# Reshaping a nanobody against an archaeal VOC family protein

An asparagine sat on a loop of the target, its amide able to both give and take hydrogen bonds, beside a run of strands mixing greasy side chains with glutamates. The target was a VOC family protein, possibly just one domain of it, from a Candidatus Bathyarchaeota archaeon, and the binder was a nanobody. Structures and outcomes alike were computed, with nothing measured at the bench.

Target sequence: MMKGIEGMITFTYYYDIEKAAEFYRETLEFEEVLSKDWVKIYKLGQDSHIGLVDAKMGHLKPASEKPVMLSVYVEDVYAVHKMLDEKGVKTNHPPQSSGDLDMKGFLLEDTEGYVIEFLTFYTKPYGE

Starting nanobody: EVQLVESGGGLVQAGGSLRLSCVASGIPLLSSMLAWYRQPPGNERDWVATIFRGRIYYADSVKGRFTVSRDNAKNTLYLQMNSLEPEDTATYYCWDYGNKIWGQGTLVTVSS

Predicted complex (target, then binder):
């Protein structure tokens, strides 16, 4: 087993980083822990982060096809859905179960088409 | 120019089955978040199902009776509707969340 892991940052790449940052900071209300002209980093829970990167400043460019889903598990997906609904965010549906996992979730897209899933596990599939 | 075209609607007796198609052009279905909605006569559109890659969500009212699938070679999204009830009578729409585009709809009528 690898030891000494302290967390993870997932980087996503944007043509308009300021619009994306506004969405993550103001609409999703994620905690911004770093802001520079080329990168914005948001804390997710204790040891996870998402970083938004300006595509003009790097070698990776946003593709129209984004083969990822950003799954954010939260204590109360209904409360999160209500907050977003009251802000006028178009989610695709109210929280619902999917597959055979004991969970409720919903999907949305960020400003440049990255799919975000918010969900609550009622029985965690990955340990206790 | 993204277009979604639904077809396969019609009249069916309660308990019957029907398969709807949504042919997409201008977008690849594999990478798109797509949904089925329905609008009962005189009512607002109701969400039916959403698919993004391997994640599929269904409304409680249709879960177990309706199945979403796709054929990437034909760039077509399907809605298989089984055990149809009169309450399923509606115009069914395909929705592309990313481009915010509706299809023109296909009418499903379920008779007693």
């Amino acid at each position: 087993m690898m030891k000494g892991i302290e967390g993870m940052i997932t980087f996503t790449y944007y043509y308009d980083i300021e619009k994306a940052a506004e969405f993550y900071r103001e609409t999703l209300e994620f905690e911004e822990v770093l802001s520079k002209d080329w990168v914005k980093i948001y804390k997710l829970g204790q040891d996870s982060h998402i970083g938004l990167v300006d595509a003009k400043m790097g070698h990776l460019k946003p593709a129209s096809e984004k083969p990822v889903m950003l799954s954010v598990y939260v204590e109360d997906v209904y409360a999160v859905h209500k907050m977003l609904d009251e802000k006028g965010v178009k989610t695709n549906h109210p929280p619902q179960s999917s597959g055979d996992l004991d969970m409720k979730g919903f999907l949305l897209e960020d400003t440049e088409g990255y799919v975000i899933e918010f969900l609550t596990f009622y029985t965690k599939p990955y340990g206790e | 120019e993204v277009q979604l075209v639904e077809s396969g609607g019609g009249l069916v007796q309660a308990g019957g089955s029907l398969r709807l198609s949504c042919v997409a052009s201008g977008i690849p279905l594999l990478s798109s978040m797509l949904a089925w909605y329905r609008q009962p006569p005189g009512n607002e559109r109701d969400w039916v199902a959403t698919i993004f890659r391997g994640r599929i969500y269904y409304a409680d009212s249709v879960k177990g009776r309706f199945t979403v699938s796709r054929d990437n070679a034909k760039n077509t999204l399907y809605l298989q509707m089984n055990s149809l009830e009169p309450e399923d009578t509606a115009t069914y729409y395909c929705w592309d969340y990313g481009n915010k585009i509706w299809g023109q709809g296909t009418l499903v009528t379920v008779s007693s």

Numbering ran sequentially along each chain, without antibody conventions. Every swap was made in the nanobody, and each mutant was compared with the best so far, the working design.

1. Y58G and G98N changed a CDR2 tyrosine that grazed the target's Gln96 and a CDR3 glycine that grazed its Glu109. The mutant was predicted to bind less avidly than the working design. It had no reliable pose, and such faint original contacts did not explain the loss.

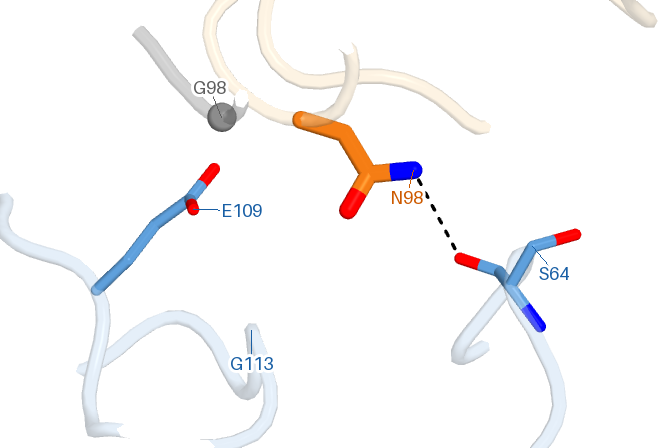
G98N near Ser64, Glu109 and Gly113, with the old side chain gray, the new one orange and target residues blue. Dashes in these pictures mark polar contacts in a single prediction; the text goes by what most predictions agree on, which may be fewer bonds.

2. P28T and L30S changed CDR1 residues without steady contacts, Y97L replaced a ring resting on the target's Asn92, and Y57F altered a central CDR2 residue. That tyrosine lay against the target's His93, Gln96, Ser97, Ser98, Met103, Gly105 and Leu107, and hydrogen-bonded to Glu117. The predicted result was a large loss. No convincing complex emerged, perhaps partly because phenylalanine lacks the hydroxyl for that bond.

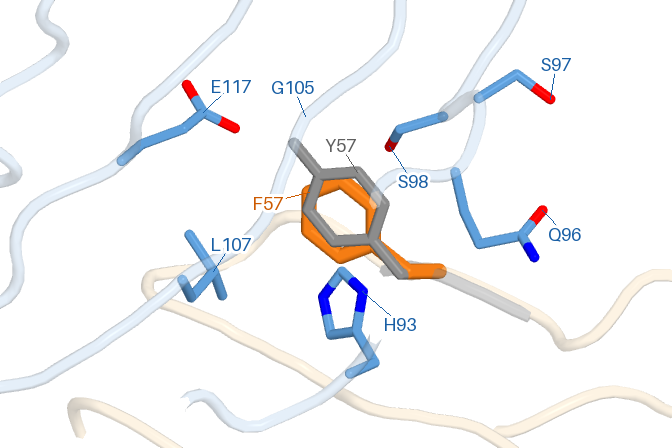
Y57F laid onto the earlier design's pose, near His93, Leu107 and Glu117.

3. F52Y added a hydroxyl to a CDR2 ring packed against the target's Met69 and Val115, while K100R changed a residue with no steady partner. This was likely a poorer binder. Its placement was uncertain, and a polar group may have suited that greasy patch badly.

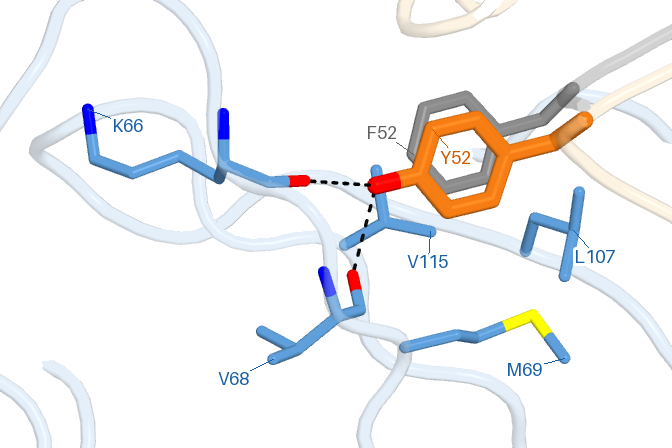
F52Y beside Val68, Met69 and Val115.

4. S31Y enlarged a CDR1 serine touching the target's Glu65, and F52I replaced the ring on Met69 and Val115. The pair gave a much weaker predicted hit, with no dependable pose. Isoleucine is greasy too, so either ring shape mattered or the new tyrosine was too bulky.

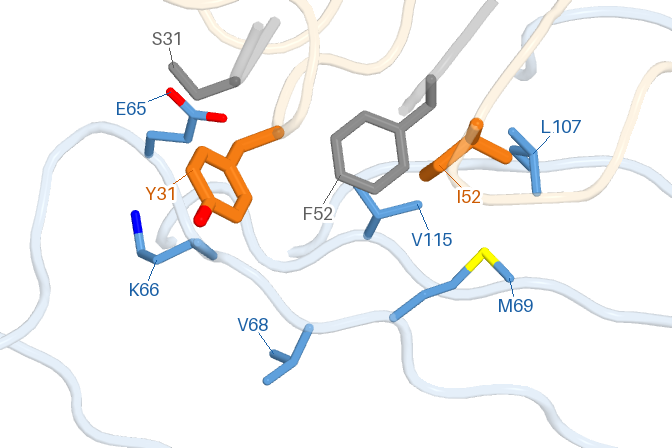
F52I and S31Y with Glu65, Met69 and Val115.

5. S31Y returned with R53M, Y57T and Y58T. The nanobody's Arg53 had formed a salt bridge with the target's Glu65 and packed on Pro67, while the tyrosines supplied the central contact and the brush with Gln96. Together the swaps loosened predicted binding sharply. The model found no firm placement, plausibly because threonine could not span the surface Tyr57 had covered.

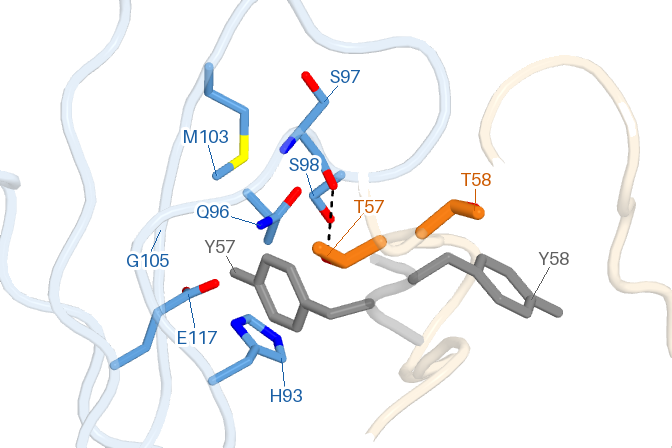
Y57T and Y58T near His93, Gln96 and Glu117.

6. R55P removed a CDR2 salt bridge to the target's Glu117, and G98Y put a ring where glycine had skimmed Glu109. Predicted binding went far down, leaving no trustworthy pose. Proline both removes the charge and constrains the backbone, though the added tyrosine could also have contributed.

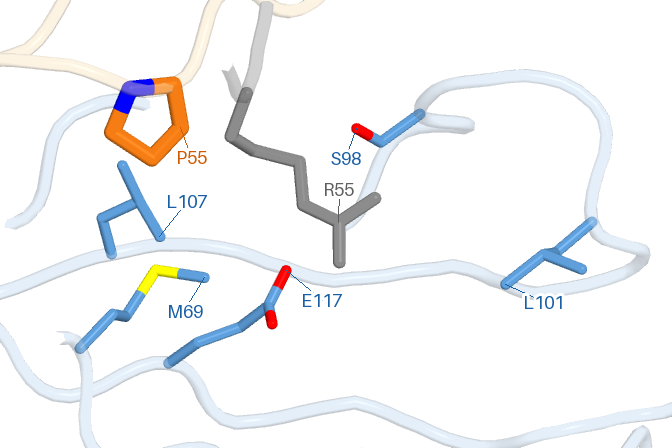
R55P near Met69, Leu101 and Glu117.

7. R53Y, R55H, Y57E and Y58H rewrote CDR2, replacing the arginines paired with the target's Glu65 and Glu117, the central tyrosine and its lightly engaged neighbor. The mutant was expected to bind far less avidly. It found no clear seat, and placing a glutamate near Glu117 while removing positive charge may have caused repulsion.

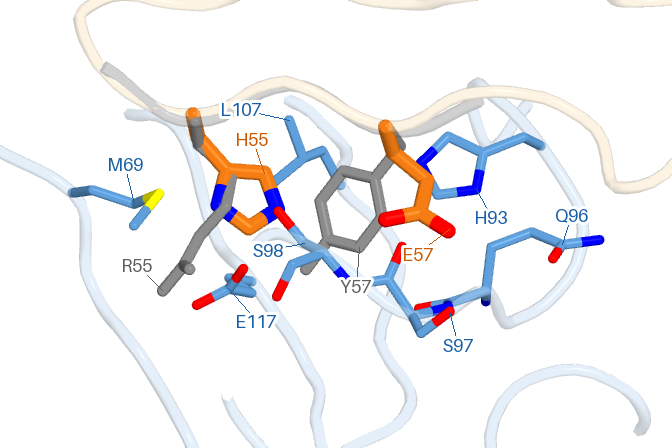
Y57E and R55H laid onto the earlier design's pose, near Met69, Leu107 and Glu117.

8. I56F changed a residue whose backbone hydrogen-bonded to the target's Ser98, and Y58T shortened the side chain grazing Gln96. The calculation showed a loss relative to the working design, with the pose unresolved. A backbone bond needs no particular side chain, so the contacts offered no clear reason.

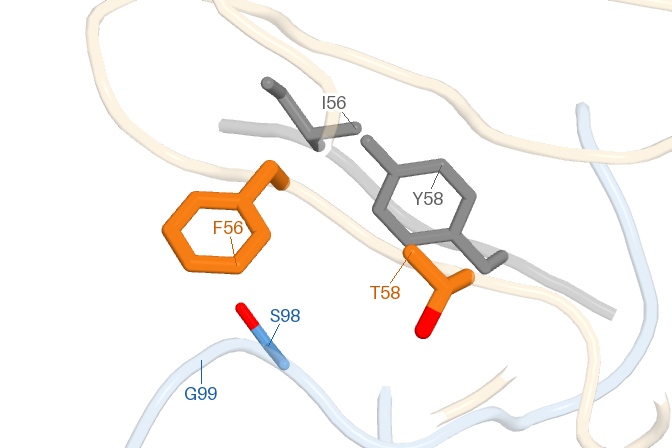
I56F and Y58T near Ser98 and Gly99.

9. L30F and N99R changed residues without steady contacts, I56T altered the one bonded to the target's Ser98, and Y57F again removed the hydroxyl facing Glu117. This was likely a far poorer binder. It could not be placed with confidence, and the missing hydroxyl was a suspect shared with mutant 2.

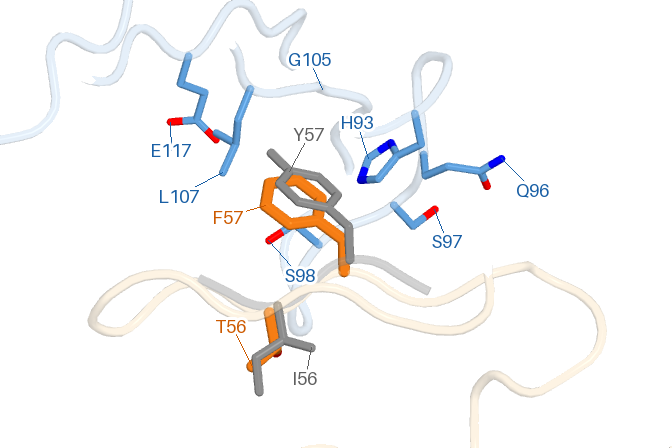
Y57F and I56T near Ser97, Ser98 and Glu117.

10. F52L, R55S, Y57V and Y97Q shrank the side chains meeting the target's Met69 and Val115, its Glu117, the surface around Gly105, and Asn92, respectively. The outcome was a much weaker predicted hit. No credible complex formed, probably because so much packing vanished along with a salt bridge.

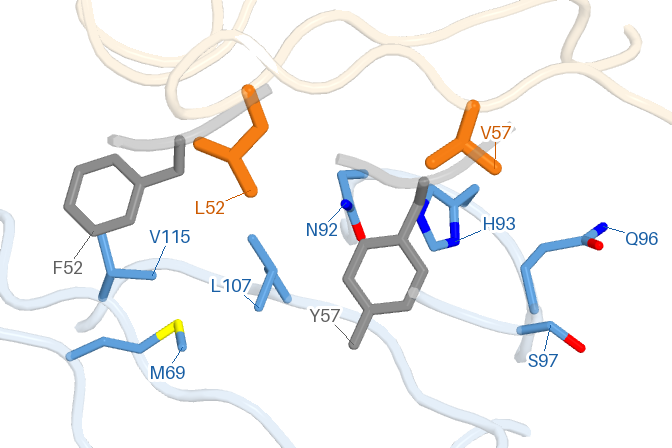
Y57V and F52L among Met69, His93, Leu107 and Val115.

11. T50V removed a CDR2 hydroxyl at a hydrogen bond with the target's Asn92, and F52H made the ring on Met69 and Val115 polar. R55E and G98D placed acids at positions facing its Glu117 and Glu109. These swaps greatly loosened modelled binding. The pose was indeterminate, with repulsion between like charges one plausible cause.

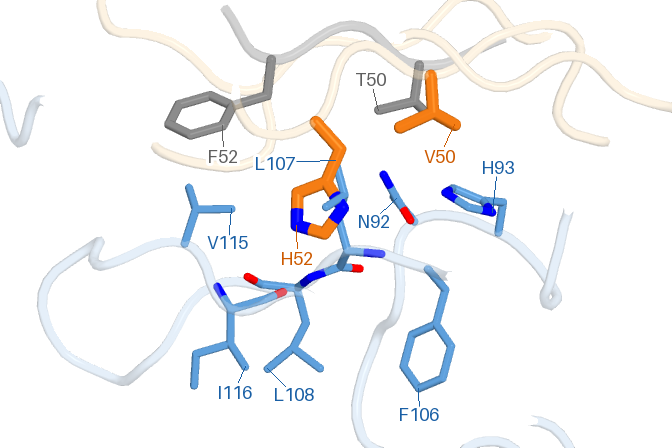
F52H and T50V laid onto the earlier design's pose, near Asn92, Leu107 and Val115.

12. P28T replaced a proline with no steady contact, and R53F replaced the arginine on the target's Glu65 and Pro67. Predicted binding went up, and this became the working design. Thr28 made a backbone hydrogen bond to Glu65, while Phe53 gave up the salt bridge but still packed on Pro67. Aromatic rings sit well against proline, and the new bond may have compensated for the lost charge pair, though neither swap was tested alone.

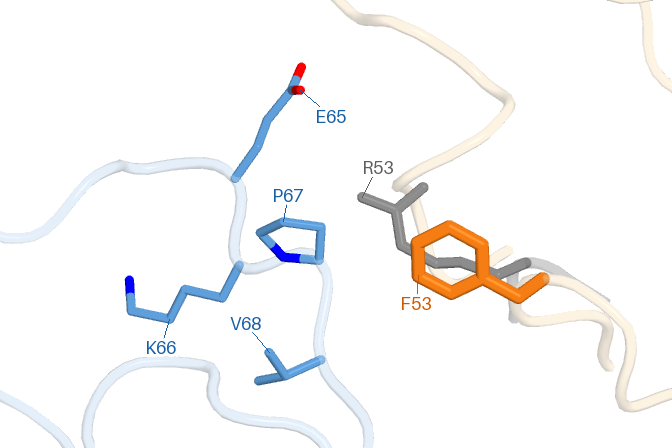
R53F beside Glu65, Lys66, Pro67 and Val68.

13. Y57M replaced the central ring bonded to the target's Glu117, and G98N changed the glycine by Glu109. The mutant was predicted to bind far less avidly than the new working design, and lacked a reliable pose. Flexible methionine offers neither a flat face nor a hydroxyl, which may have mattered.

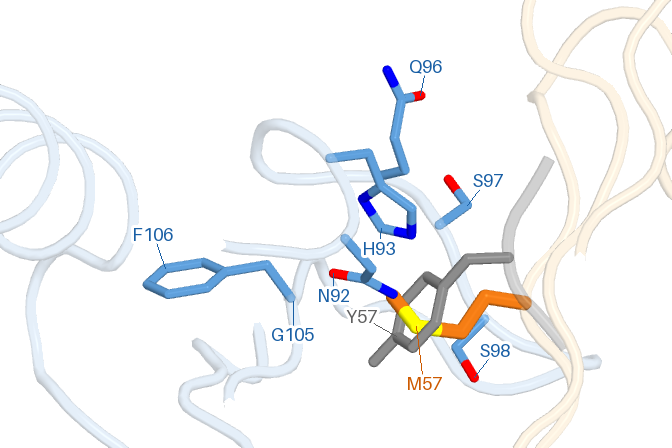
Y57M near His93, Gln96 and Gly105.

14. Y58L changed the tyrosine skimming the target's Gln96, and K100R changed a lysine with no steady partner. The computed result was a loss. Leu58 only brushed Gln96 and Ser97, Arg100 found no partner, and the nanobody's Trp47 lost its packing on the target's Pro94. The effect may therefore have been indirect.

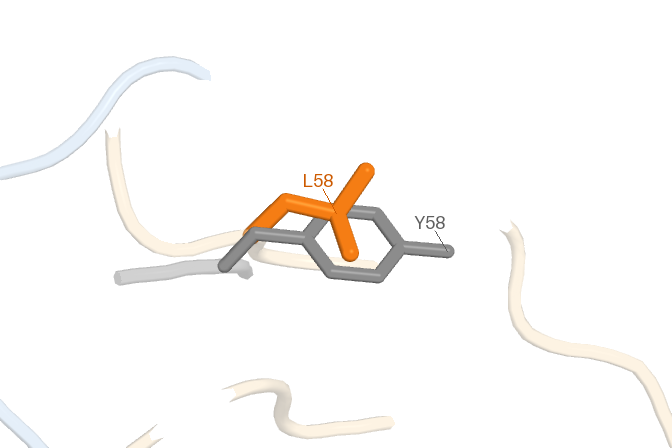
Y58L, with no target residue close enough to draw.

15. M33Q changed a CDR1 methionine packed on the target's Leu107, Glu109 and Val115, and Y57F once more removed the hydroxyl facing Glu117. This was likely a much poorer binder, with no settled pose. Every mutant carrying Y57F had now fared badly, suggesting that the ring alone was insufficient.

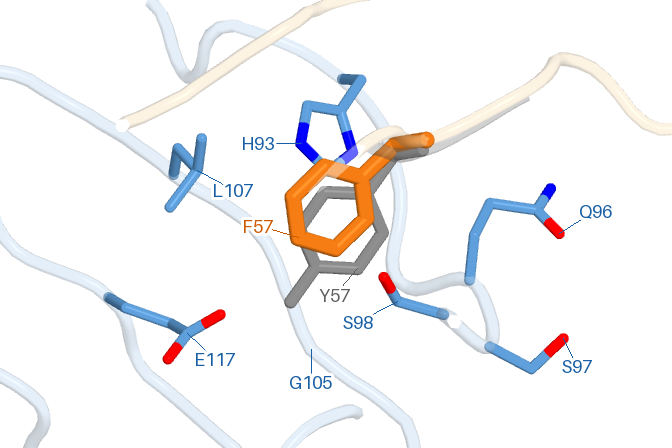
Y57F laid onto the earlier design's pose, near Gly105, Leu107 and Glu117.

16. M33Q changed that same methionine, this time with G98R at the glycine beside the target's Glu109. The pair gave a stronger predicted hit and was carried forward. Gln33 hydrogen-bonded to the target's Asn92 and Glu109 while still touching Leu107. Arg98 formed a salt bridge with Glu109, bonded to the backbones of Ser64 and Gly113, and packed on the latter. The nanobody's Tyr37 and Trp95 also gained hydrogen bonds to Asn92, and Trp47 packed on it while leaving Pro94. Hydrogen-bond donors seemed to suit this polar, acidic patch, and the result pointed to Y57F as the main trouble in mutant 15.

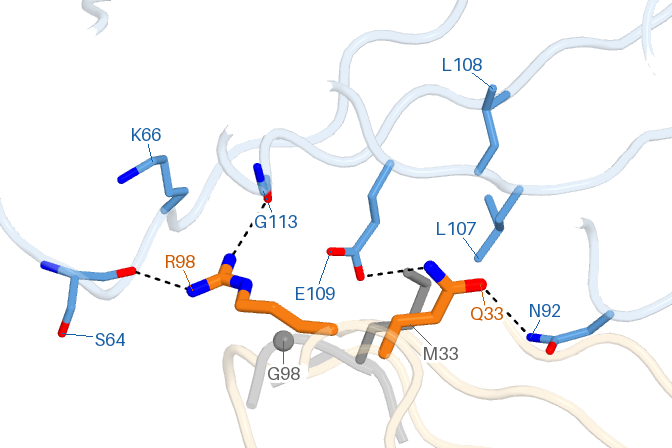
M33Q and G98R with Ser64, Asn92, Glu109 and Gly113.

17. F52L replaced the ring now covering the target's Val68, Met69 and Val115. Y97Q replaced one that bonded to its Lys90 backbone and packed on Asn92, Leu108 and Glu109. The swaps loosened predicted binding substantially. Leu52 touched Leu107 and Val115 but left Val68 and Met69, and Gln97 merely grazed Asn92 and Glu109. Despite new contacts from the nanobody's Ser31 and Arg55, the Gln33 bond to Glu109, the Tyr37 side-chain bond to Asn92 and Arg55's packing on Met69 disappeared. The two rings may have braced the surrounding network.

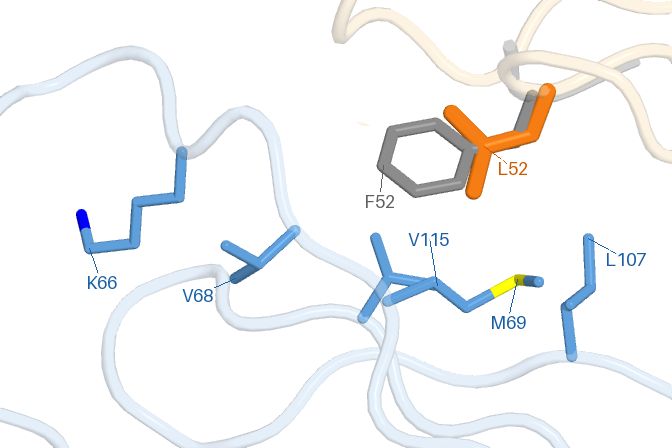
F52L among Val68, Met69, Leu107 and Val115.

18. L29I and G54S changed residues without steady contacts, S31A trimmed the serine on the target's Glu65, and W95S removed a tryptophan bonded to Asn92. Predicted binding went up, and the swaps were kept. Ala31 still touched Glu65, while Ile29, Ser54 and Ser95 had no steady partners. The nanobody's Tyr37 gained packing on Asn92, perhaps given room by the smaller Ser95, but the contacts did not fully explain the gain.

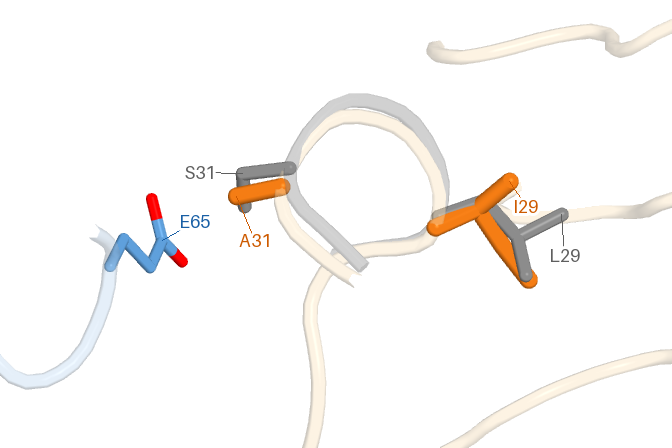
S31A and L29I with Glu65.

Mutant 18 was the overall best, carrying P28T, L29I, S31A, M33Q, R53F, G54S, W95S and G98R. Its predicted binding was far better than the starting design's, although the modelled interface was only moderately confident.

Final nanobody: EVQLVESGGGLVQAGGSLRLSCVASGITILASQLAWYRQPPGNERDWVATIFFSRIYYADSVKGRFTVSRDNAKNTLYLQMNSLEPEDTATYYCSDYRNKIWGQGTLVTVSS

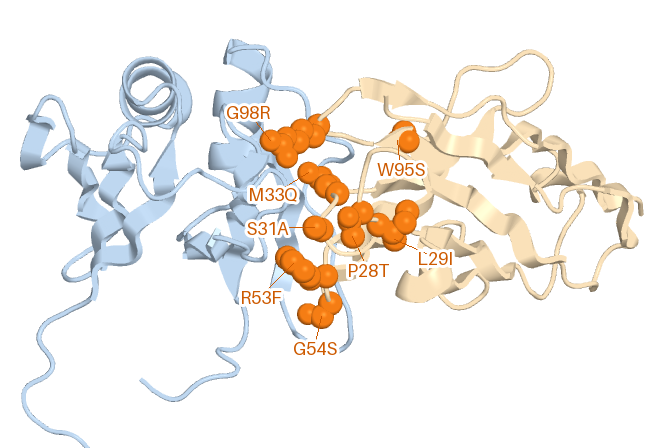
The whole final complex, with the target pale blue, the binder pale orange and side chains that differ from the start shown as orange spheres.

The predictions favored a CDR2 core on the target's strands: Tyr57 with its ring on Gly105 and Leu107 and its hydroxyl at Glu117, Arg55 paired with that same glutamate, and Phe52 over Val68, Met69 and Val115. Every mutant altering these positions fared worse, though always with other swaps present.

Around that core, the models favored polar partners for the target's Asn92, supplied by Gln33 and framework Tyr37, with Trp47 packed alongside and Tyr97 covering Lys90, Leu108 and Glu109. Phe53 suited the target's Pro67 and Val68, and small Thr28 and Ala31 met its Glu65. Arg98 ended up bonded to the target's backbone at Ser64 and Glu112, without its earlier salt bridge and close to the like charge of Lys66, so its reach may have mattered as much as its charge.

The predictions argued against losing the Tyr57 hydroxyl, shrinking the rings at 52 and 97, making position 52 polar, or pointing acids at the target's Glu109 and Glu117. Even lightly engaged Tyr58 seemed best left alone.